# Side-chain swaps in a minibinder against dephospho-CoA kinase

The target was GTP-dependent dephospho-CoA kinase from a Candidatus Bathyarchaeota archaeon.

Target sequence: MPNKHKFPPKLEEQLKKPWGKLIRGSYKETVQKIKKIVMEENPKLLITVGDAVSRNLVENGILPKLMIIDNKIMRSPVESSIKLKADEELEVENPPGTINEEAMKAIQRALEIAGRVKIVVNGEEDLLTPAAAFLAPKNSIIIYGQPKEGVVVVKVTEQLKAEAEEIIKAIKELRKTK

Starting binder sequence: NKMKEKIKKIAYDIIEKLENIKIALDLIEADAKEDPEDEKMKKIIKKAQFLKNQADKLIALLREIIELLN

Predicted structure:
């Protein structure tokens, strides 16, 4: 998954590998394959992380339960309102290199409330992919962008939830050693 | 207010199912468009488009129910 913060080598390797099926190509090329996967897998919930992948899916009629974005691609509130249809919007802080407790609570709340939710992150949203994987029900799907390669489709399994928990703990422990 | 939240939850659940039906209809339409000169495929495309429009109408009515509860 994408990550702009520098971590120790073991953690960097875990974060760089795709967490699921990599679908190569542009967003126009990948969206049809994503439609098929979503219908075939019949996920419990659909979650997106990242502005570009969220926009691409919404514009093509794939509407996530939860979109986690930072609005850096969108330049105005009007574009945000038109592009992303959500029933609720939450705003959180998530400093680079962290998985903030406030962001964790917002994800948990978003998964519990009715309707579609957009979480706008002040900071960095990429590390919230492990947070979403840990908190989401089993058989949910998370979709995130892999820069210059395509998109990654992640099925939330017990194994993935355990990996996500390890990453969250590792990031928390790095903060403690300082 | 618990009854209102229950009804809203059910209405949103139905909307989600209708959106998923629209995605399935998109896939039917895309497959049929691979043989666009076949007369049966032309009929399937028209039916898929019609069904998507009907799903949109049902979604709009369900959102009216939700608005009544806001």

Every structure and binding outcome here was predicted by computer, and none was measured in an experiment.

Design 1. Tyr12→Leu/Glu16→Pro/Asp31→Gly weakened the modelled interaction relative to the starting binder, our first incumbent. All three swaps lay in the binder's first helix, which proline and glycine could destabilize. Neither binder could be placed reliably on the target, so contacts offered no explanation.

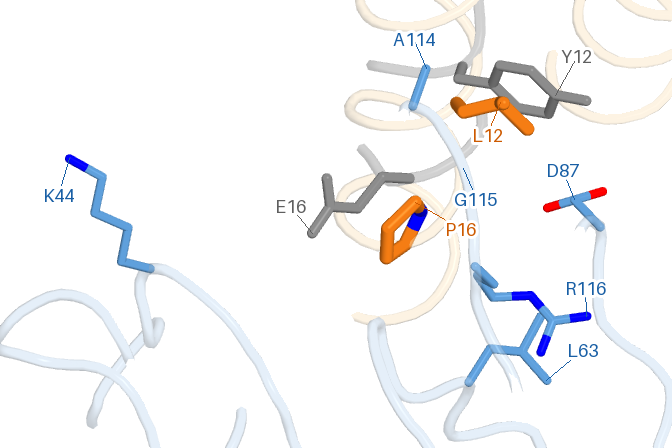
Tyr12→Leu and Glu16→Pro near target Leu63, Asp87 and Ala114, with old side chains in gray, new ones in orange and target residues in blue. Here and below, any dashes link polar atoms that lie close in one sampled model; some don't hold up in repeat predictions, and the text doesn't count them.

Design 2. Ile15→Met/Asp26→Glu/Leu27→Phe was predicted to be harmful. These first-helix swaps preserved charge and hydrophobic character while changing length or shape, and the binding position remained uncertain.

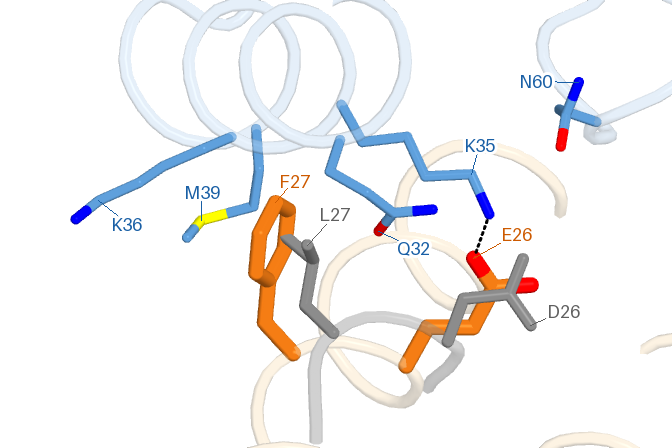
Leu27→Phe and Asp26→Glu near target Gln32, Lys35 and Met39.

Design 3. With Glu16→Arg/Glu19→Lys/Asp31→Tyr, the modelled interaction got weaker. The first helix traded three acids for two bases and an aromatic ring, yet this shift toward positive charge produced no dependable interface.

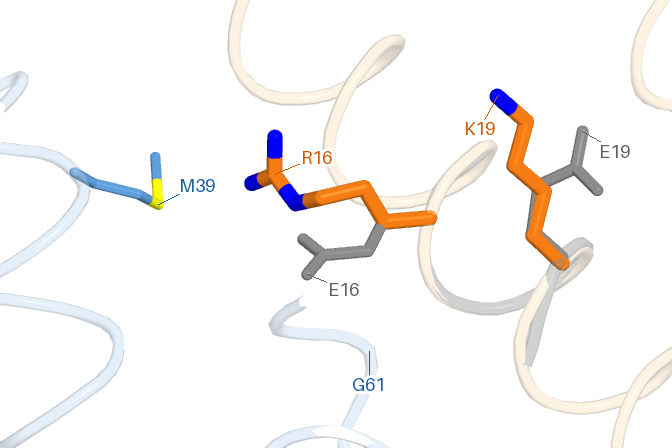
Glu16→Arg and Glu19→Lys near target Met39 and Gly61, with the old binder overlaid on the new pose.

Design 4. Asp26→Glu/Leu27→Lys/Asp31→Glu also lost to the incumbent in the prediction. Two acids grew longer and a hydrophobic side chain became charged, but without a settled pose the cause stayed unclear.

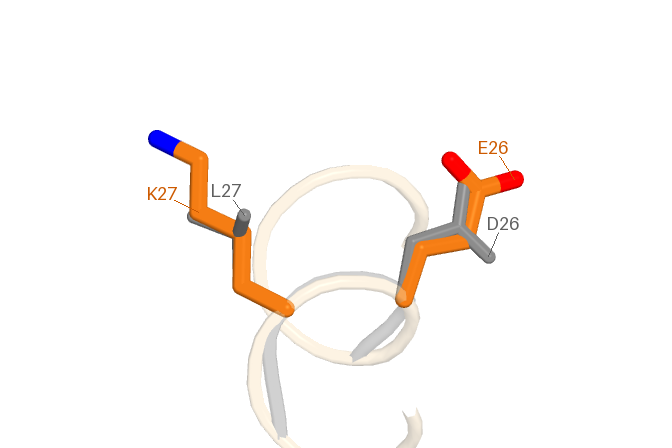
Leu27→Lys and Asp26→Glu, with the old binder overlaid on the new pose and no target residue near enough to draw.

Design 5. For Ile23→Ser/Asp26→Trp/Asp31→Gln, the predicted effect was harmful. The first helix gave up hydrophobic bulk at 23, gained it at 26 and shed two negative charges, without finding a clear place on the target.

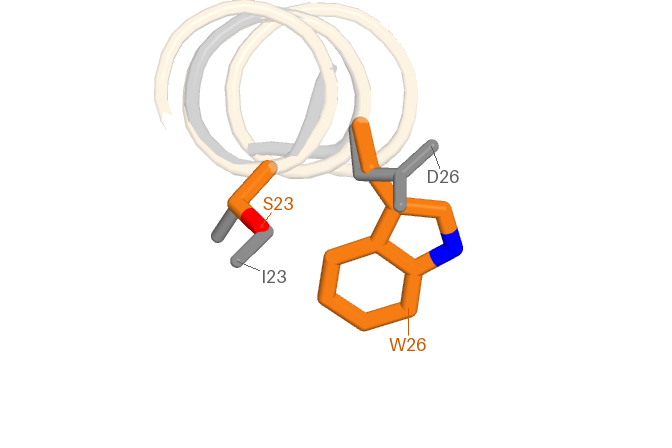
Ile23→Ser and Asp26→Trp, with the old binder overlaid on the new pose and the target too distant to show.

Design 6. Glu19→Ile/Ala24→Tyr/Asp26→Gln made the computed interaction weaker. Isoleucine and tyrosine offered more surface to bury, but the model identified no convincing place to bury it.

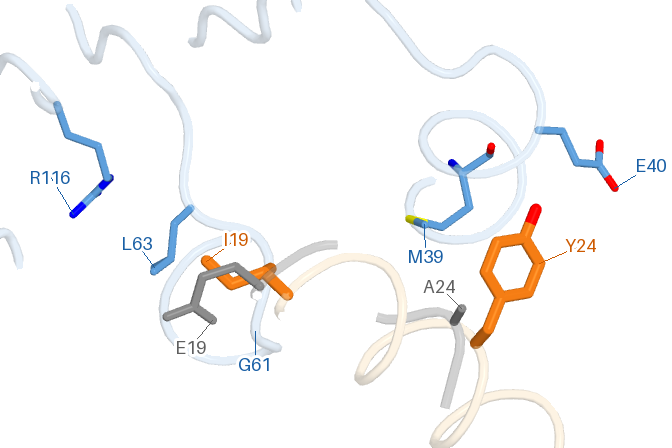
Glu19→Ile and Ala24→Tyr near target Met39, Gly61 and Leu63.

Design 7. Lys9→Glu/Ala24→Gln/Arg63→Ala was predicted to hurt binding. It reversed a charge and added a polar side chain in the first helix, and removed a positive charge from the second. The docking was again too uncertain to interpret.

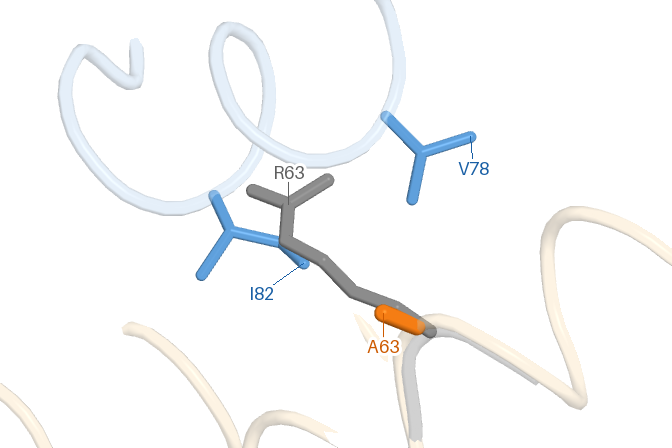
Arg63→Ala near target Val78 and Ile82, with the old binder overlaid on the new pose.

Design 8. Tyr12→Phe/Ala24→Val/Arg63→His gave a weaker modelled interaction. The ring at 12 lost its hydroxyl, position 24 gained a branched side chain, and 63 became shorter and mostly uncharged. No trustworthy contacts emerged to separate their effects.

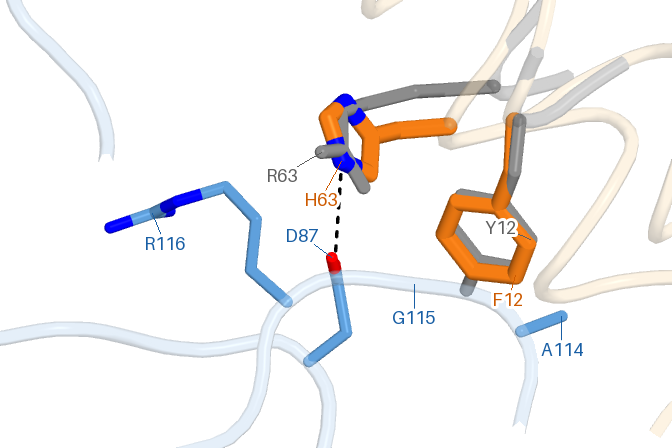
Tyr12→Phe and Arg63→His near target Asp87, Ala114 and Gly115.

Design 9. Lys9→Val/Ala24→Arg/Asp26→Glu came out as harmful in the model. In effect, a long positive side chain moved from 9 to 24 along the first helix, and the binder's placement stayed unresolved.

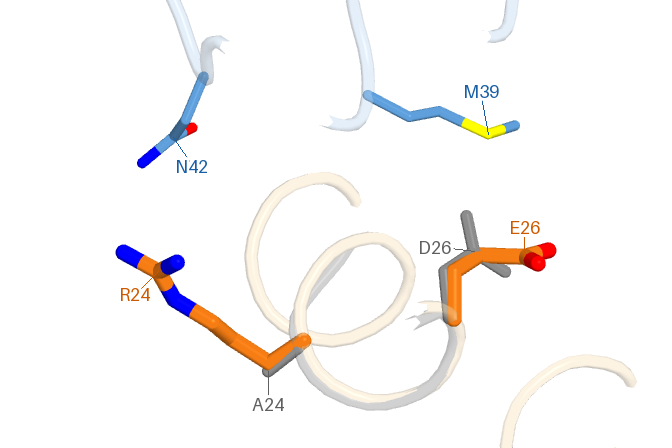
Asp26→Glu and Ala24→Arg near target Met39 and Asn42, with the old binder overlaid on the new pose.

Design 10. After Ile15→Ala/Leu27→Phe/Arg63→Tyr, predicted binding was weaker. Each helix gained an aromatic ring and position 15 lost bulk, but there was still no credible interface to examine.

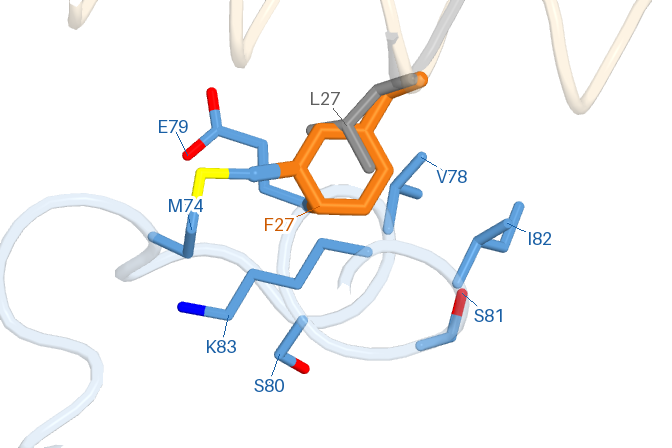
Leu27→Phe near target Met74, Val78 and Ile82, with the old binder overlaid on the new pose.

Design 11. Glu19→Lys/Leu27→Phe/Ala30→Gly was predicted to be harmful, leaving the starting binder as incumbent. Glycine may have loosened the first helix, though the doubtful pose gave no way to check.

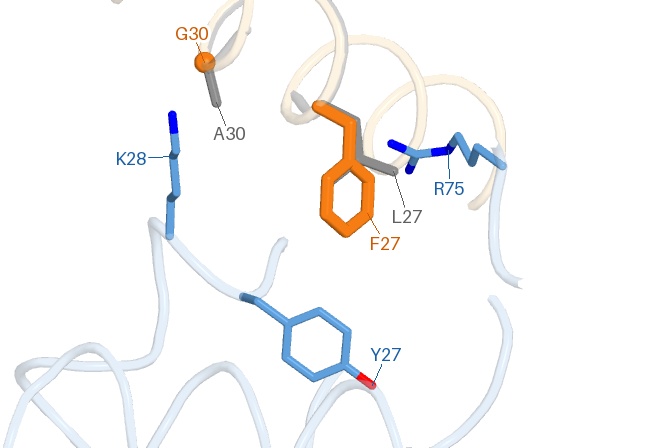
Leu27→Phe and Ala30→Gly near target Tyr27, Lys28 and Arg75, with the old binder overlaid on the new pose.

Design 12. Tyr12→Phe/Ala30→Ser/Lys47→Ala made the modelled interaction much stronger and became the incumbent. A well-defined pose appeared. The binder's Phe12 lay against target loop residues Asp87, Ala114 and Gly115, while its Ser30 hydrogen-bonded to Gln32 on a target helix. Ala47, in the binder's second helix, made no lasting contact. Small alanine and glycine residues plausibly let a flat ring approach closely. However, Phe12 had not rescued design 8, where its companions differed, so the credit belonged to the combination.

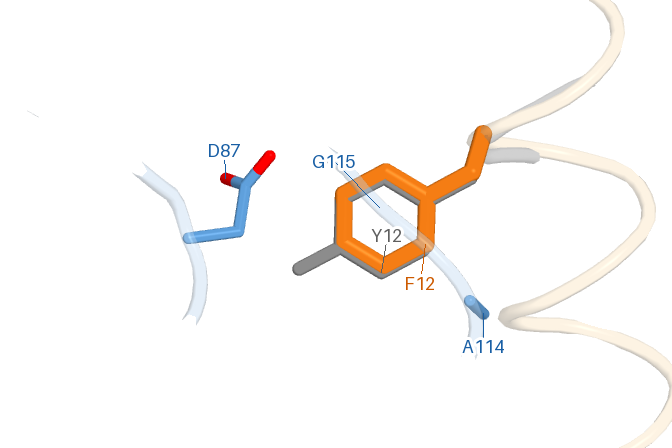
Tyr12→Phe beside target Asp87, Ala114 and Gly115.

Design 13. Lys9→Arg/Asn20→Lys/Ser30→Thr weakened predicted binding against the new incumbent. Arg9 rested on target Ala114, which lysine had only grazed. Lys20 brushed target Met39, Asn42 and Pro43, where asparagine had made no stable contact. Elsewhere, binder Ile23 settled against target Met39, and binder Arg63 was no longer close to the like-charged target Arg116. But Thr30 lost serine's hydrogen bond to target Gln32, which may have outweighed those gains.

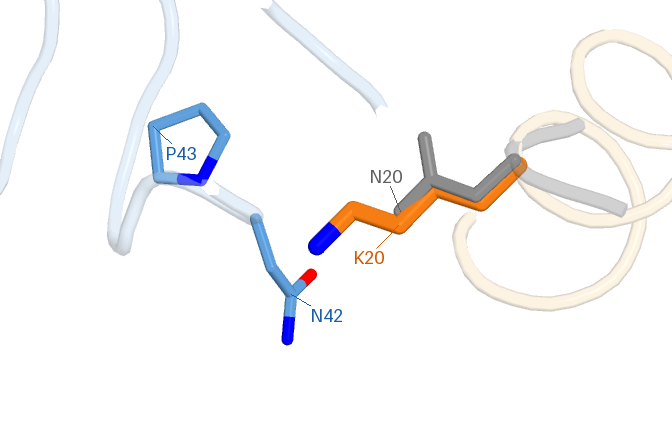
Asn20→Lys beside target Asn42 and Pro43.

Design 14. Glu19→Asp/Ser30→Glu/Arg63→Ala was predicted to be harmful. Asp19 kept glutamate's contact with target Leu63 and added a salt bridge to target Arg116. Glu30, however, lost the hydrogen bond to target Gln32. Cutting binder Arg63 to alanine relieved its closeness to Arg116 but also removed its salt bridge with target Asp87. The new ion pair apparently did not make up for those losses.

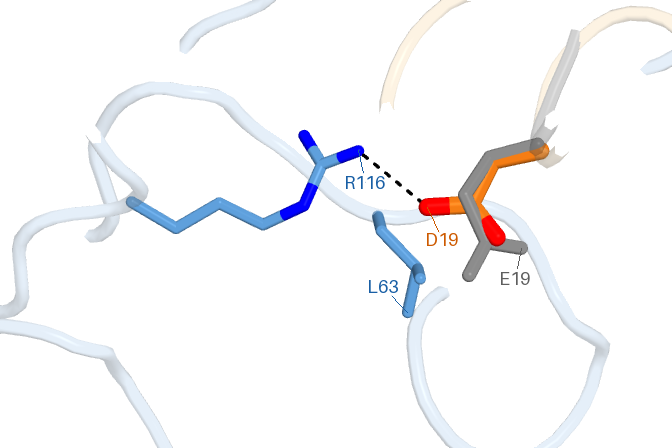
Glu19→Asp beside target Leu63 and Arg116.

Design 15. With Lys9→Arg/Glu19→Asn/Glu39→Pro, the modelled interaction got stronger, and all three swaps were carried forward. Arg9 again lay against target Ala114 and now also hydrogen-bonded to the backbone of target Glu112, a job that suits arginine's reach and many donors. Asn19 retained only a light touch on target Leu63, and binder position 39 stayed off the interface. Binder Arg63 was again clear of target Arg116. Arg9 was a plausible contributor, although it was never tested alone and had also appeared in the weaker design 13.

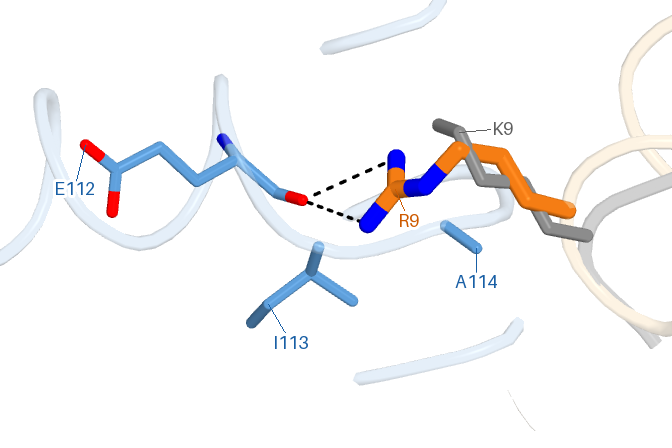
Lys9→Arg beside target Glu112, Ile113 and Ala114.

Design 16. Asn20→Lys/Ser30→Thr/Ile44→Ala was predicted to be harmless but no improvement, so the incumbent stayed. Whereas Asn20 had just skimmed target Val38, the longer Lys20 hydrogen-bonded to target Asn42 and the backbone of Pro43. Thr30 once more gave up the bond to target Gln32, and binder position 44 had no persistent contact either way. The gain at 20 and the loss at 30 may have cancelled.

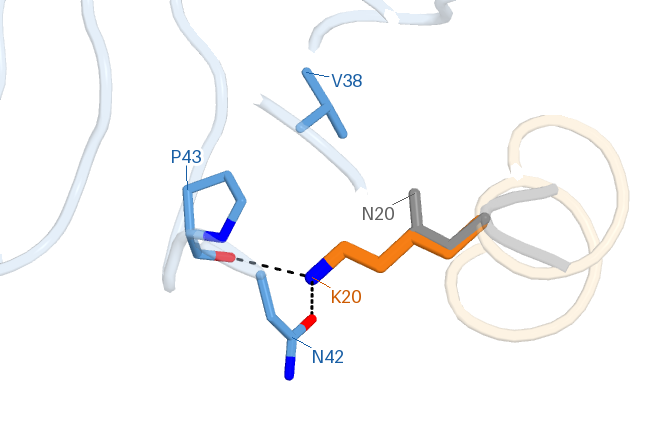
Asn20→Lys beside target Val38, Asn42 and Pro43.

Design 17. Lys2→Pro/Asn20→Arg/Lys57→Glu was predicted to be helpful and became the incumbent. Like lysine in design 16, Arg20 hydrogen-bonded to target Asn42 and the Pro43 backbone, but it also lay against Pro43, and this time Ser30 was retained. Binder positions 2 and 57 had no regular target contact before or after. The contacts therefore pointed to Arg20, though indirect effects of the other swaps could not be excluded.

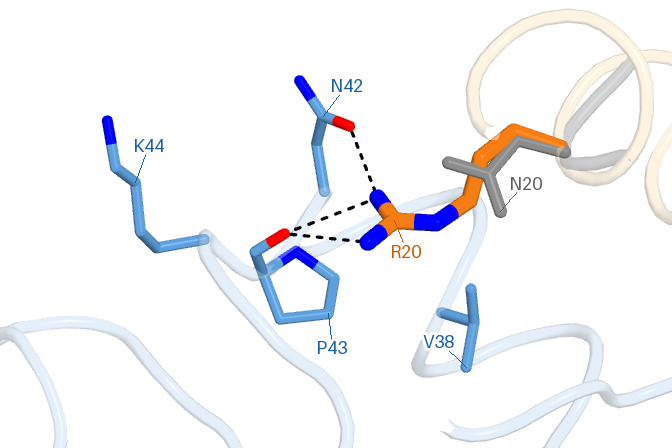
Asn20→Arg beside target Val38, Asn42, Pro43 and Lys44.

Design 18. Phe12→Ile/Asn19→Phe/Ala24→Arg made the modelled interaction much weaker, and the defined pose vanished. Isoleucine replaced the ring that had covered target Asp87, Ala114 and Gly115. Phenylalanine added bulk where Asn19 had lightly met target Leu63, and a long, charged arginine replaced the alanine nestled against target Met39. Lost packing or crowding could each have been responsible.

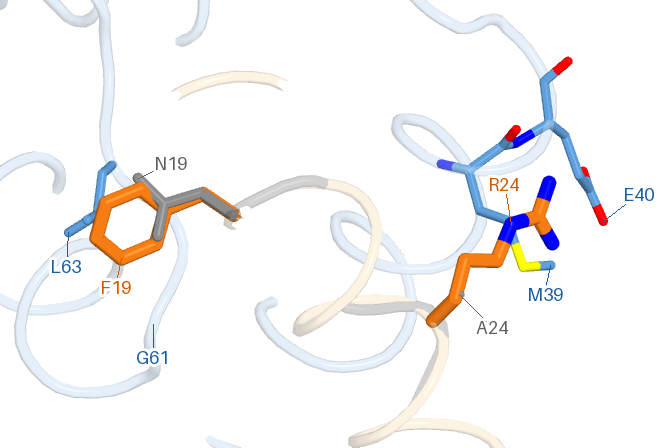
Asn19→Phe and Ala24→Arg near target Met39, Gly61 and Leu63, with the variant overlaid on the earlier design's pose.

The best overall was design 17, which combined the swaps from designs 12, 15 and 17. It had a confidently modelled interface and far stronger predicted binding than the start.

Final binder sequence: NPMKEKIKRIAFDIIEKLNRIKIALDLIESDAKEDPEDPKMKKIIKAAQFLKNQADELIALLREIIELLN

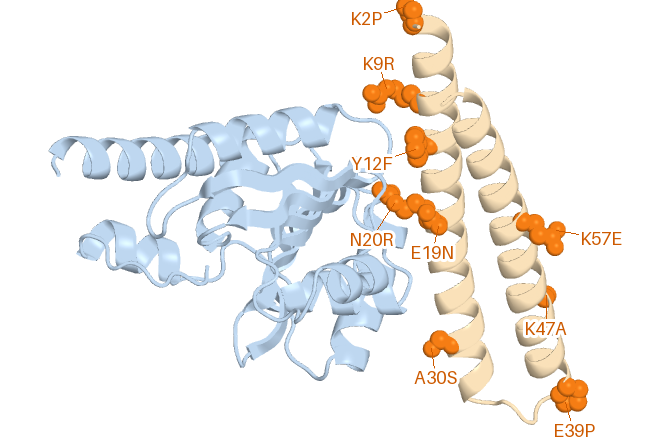
The final complex, with the target pale blue, the binder pale orange and side chains that differ from the start as orange spheres.

For this target, the predictions favored a binder whose first helix carried most of the interface. At one end, they favored arginine at 9, reaching the target's Glu112 backbone and Ala114, and phenylalanine at 12, against target Asp87, Ala114 and Gly115. Further along, they favored a long hydrogen-bond donor at 20, with arginine engaging the target's Asn42–Pro43 loop, and a small serine at 30 for target Gln32.

The best model also kept several original binder residues, whose individual worth was not isolated. Hydrophobic Ile23 met target Lys35 and Ile62, small Ala24 met Met39, and Leu27 lay across Lys35, Lys36 and Met39. Binder Asp26 formed a salt bridge with target Lys35, and binder Arg63, on the second helix, formed one with target Asp87.

The predictions argued against threonine or glutamate at binder position 30, since both lost the bond to target Gln32. They also suggested caution about removing the ring at 12, enlarging Ala24 or replacing Arg63, although those swaps were only ever tested alongside others.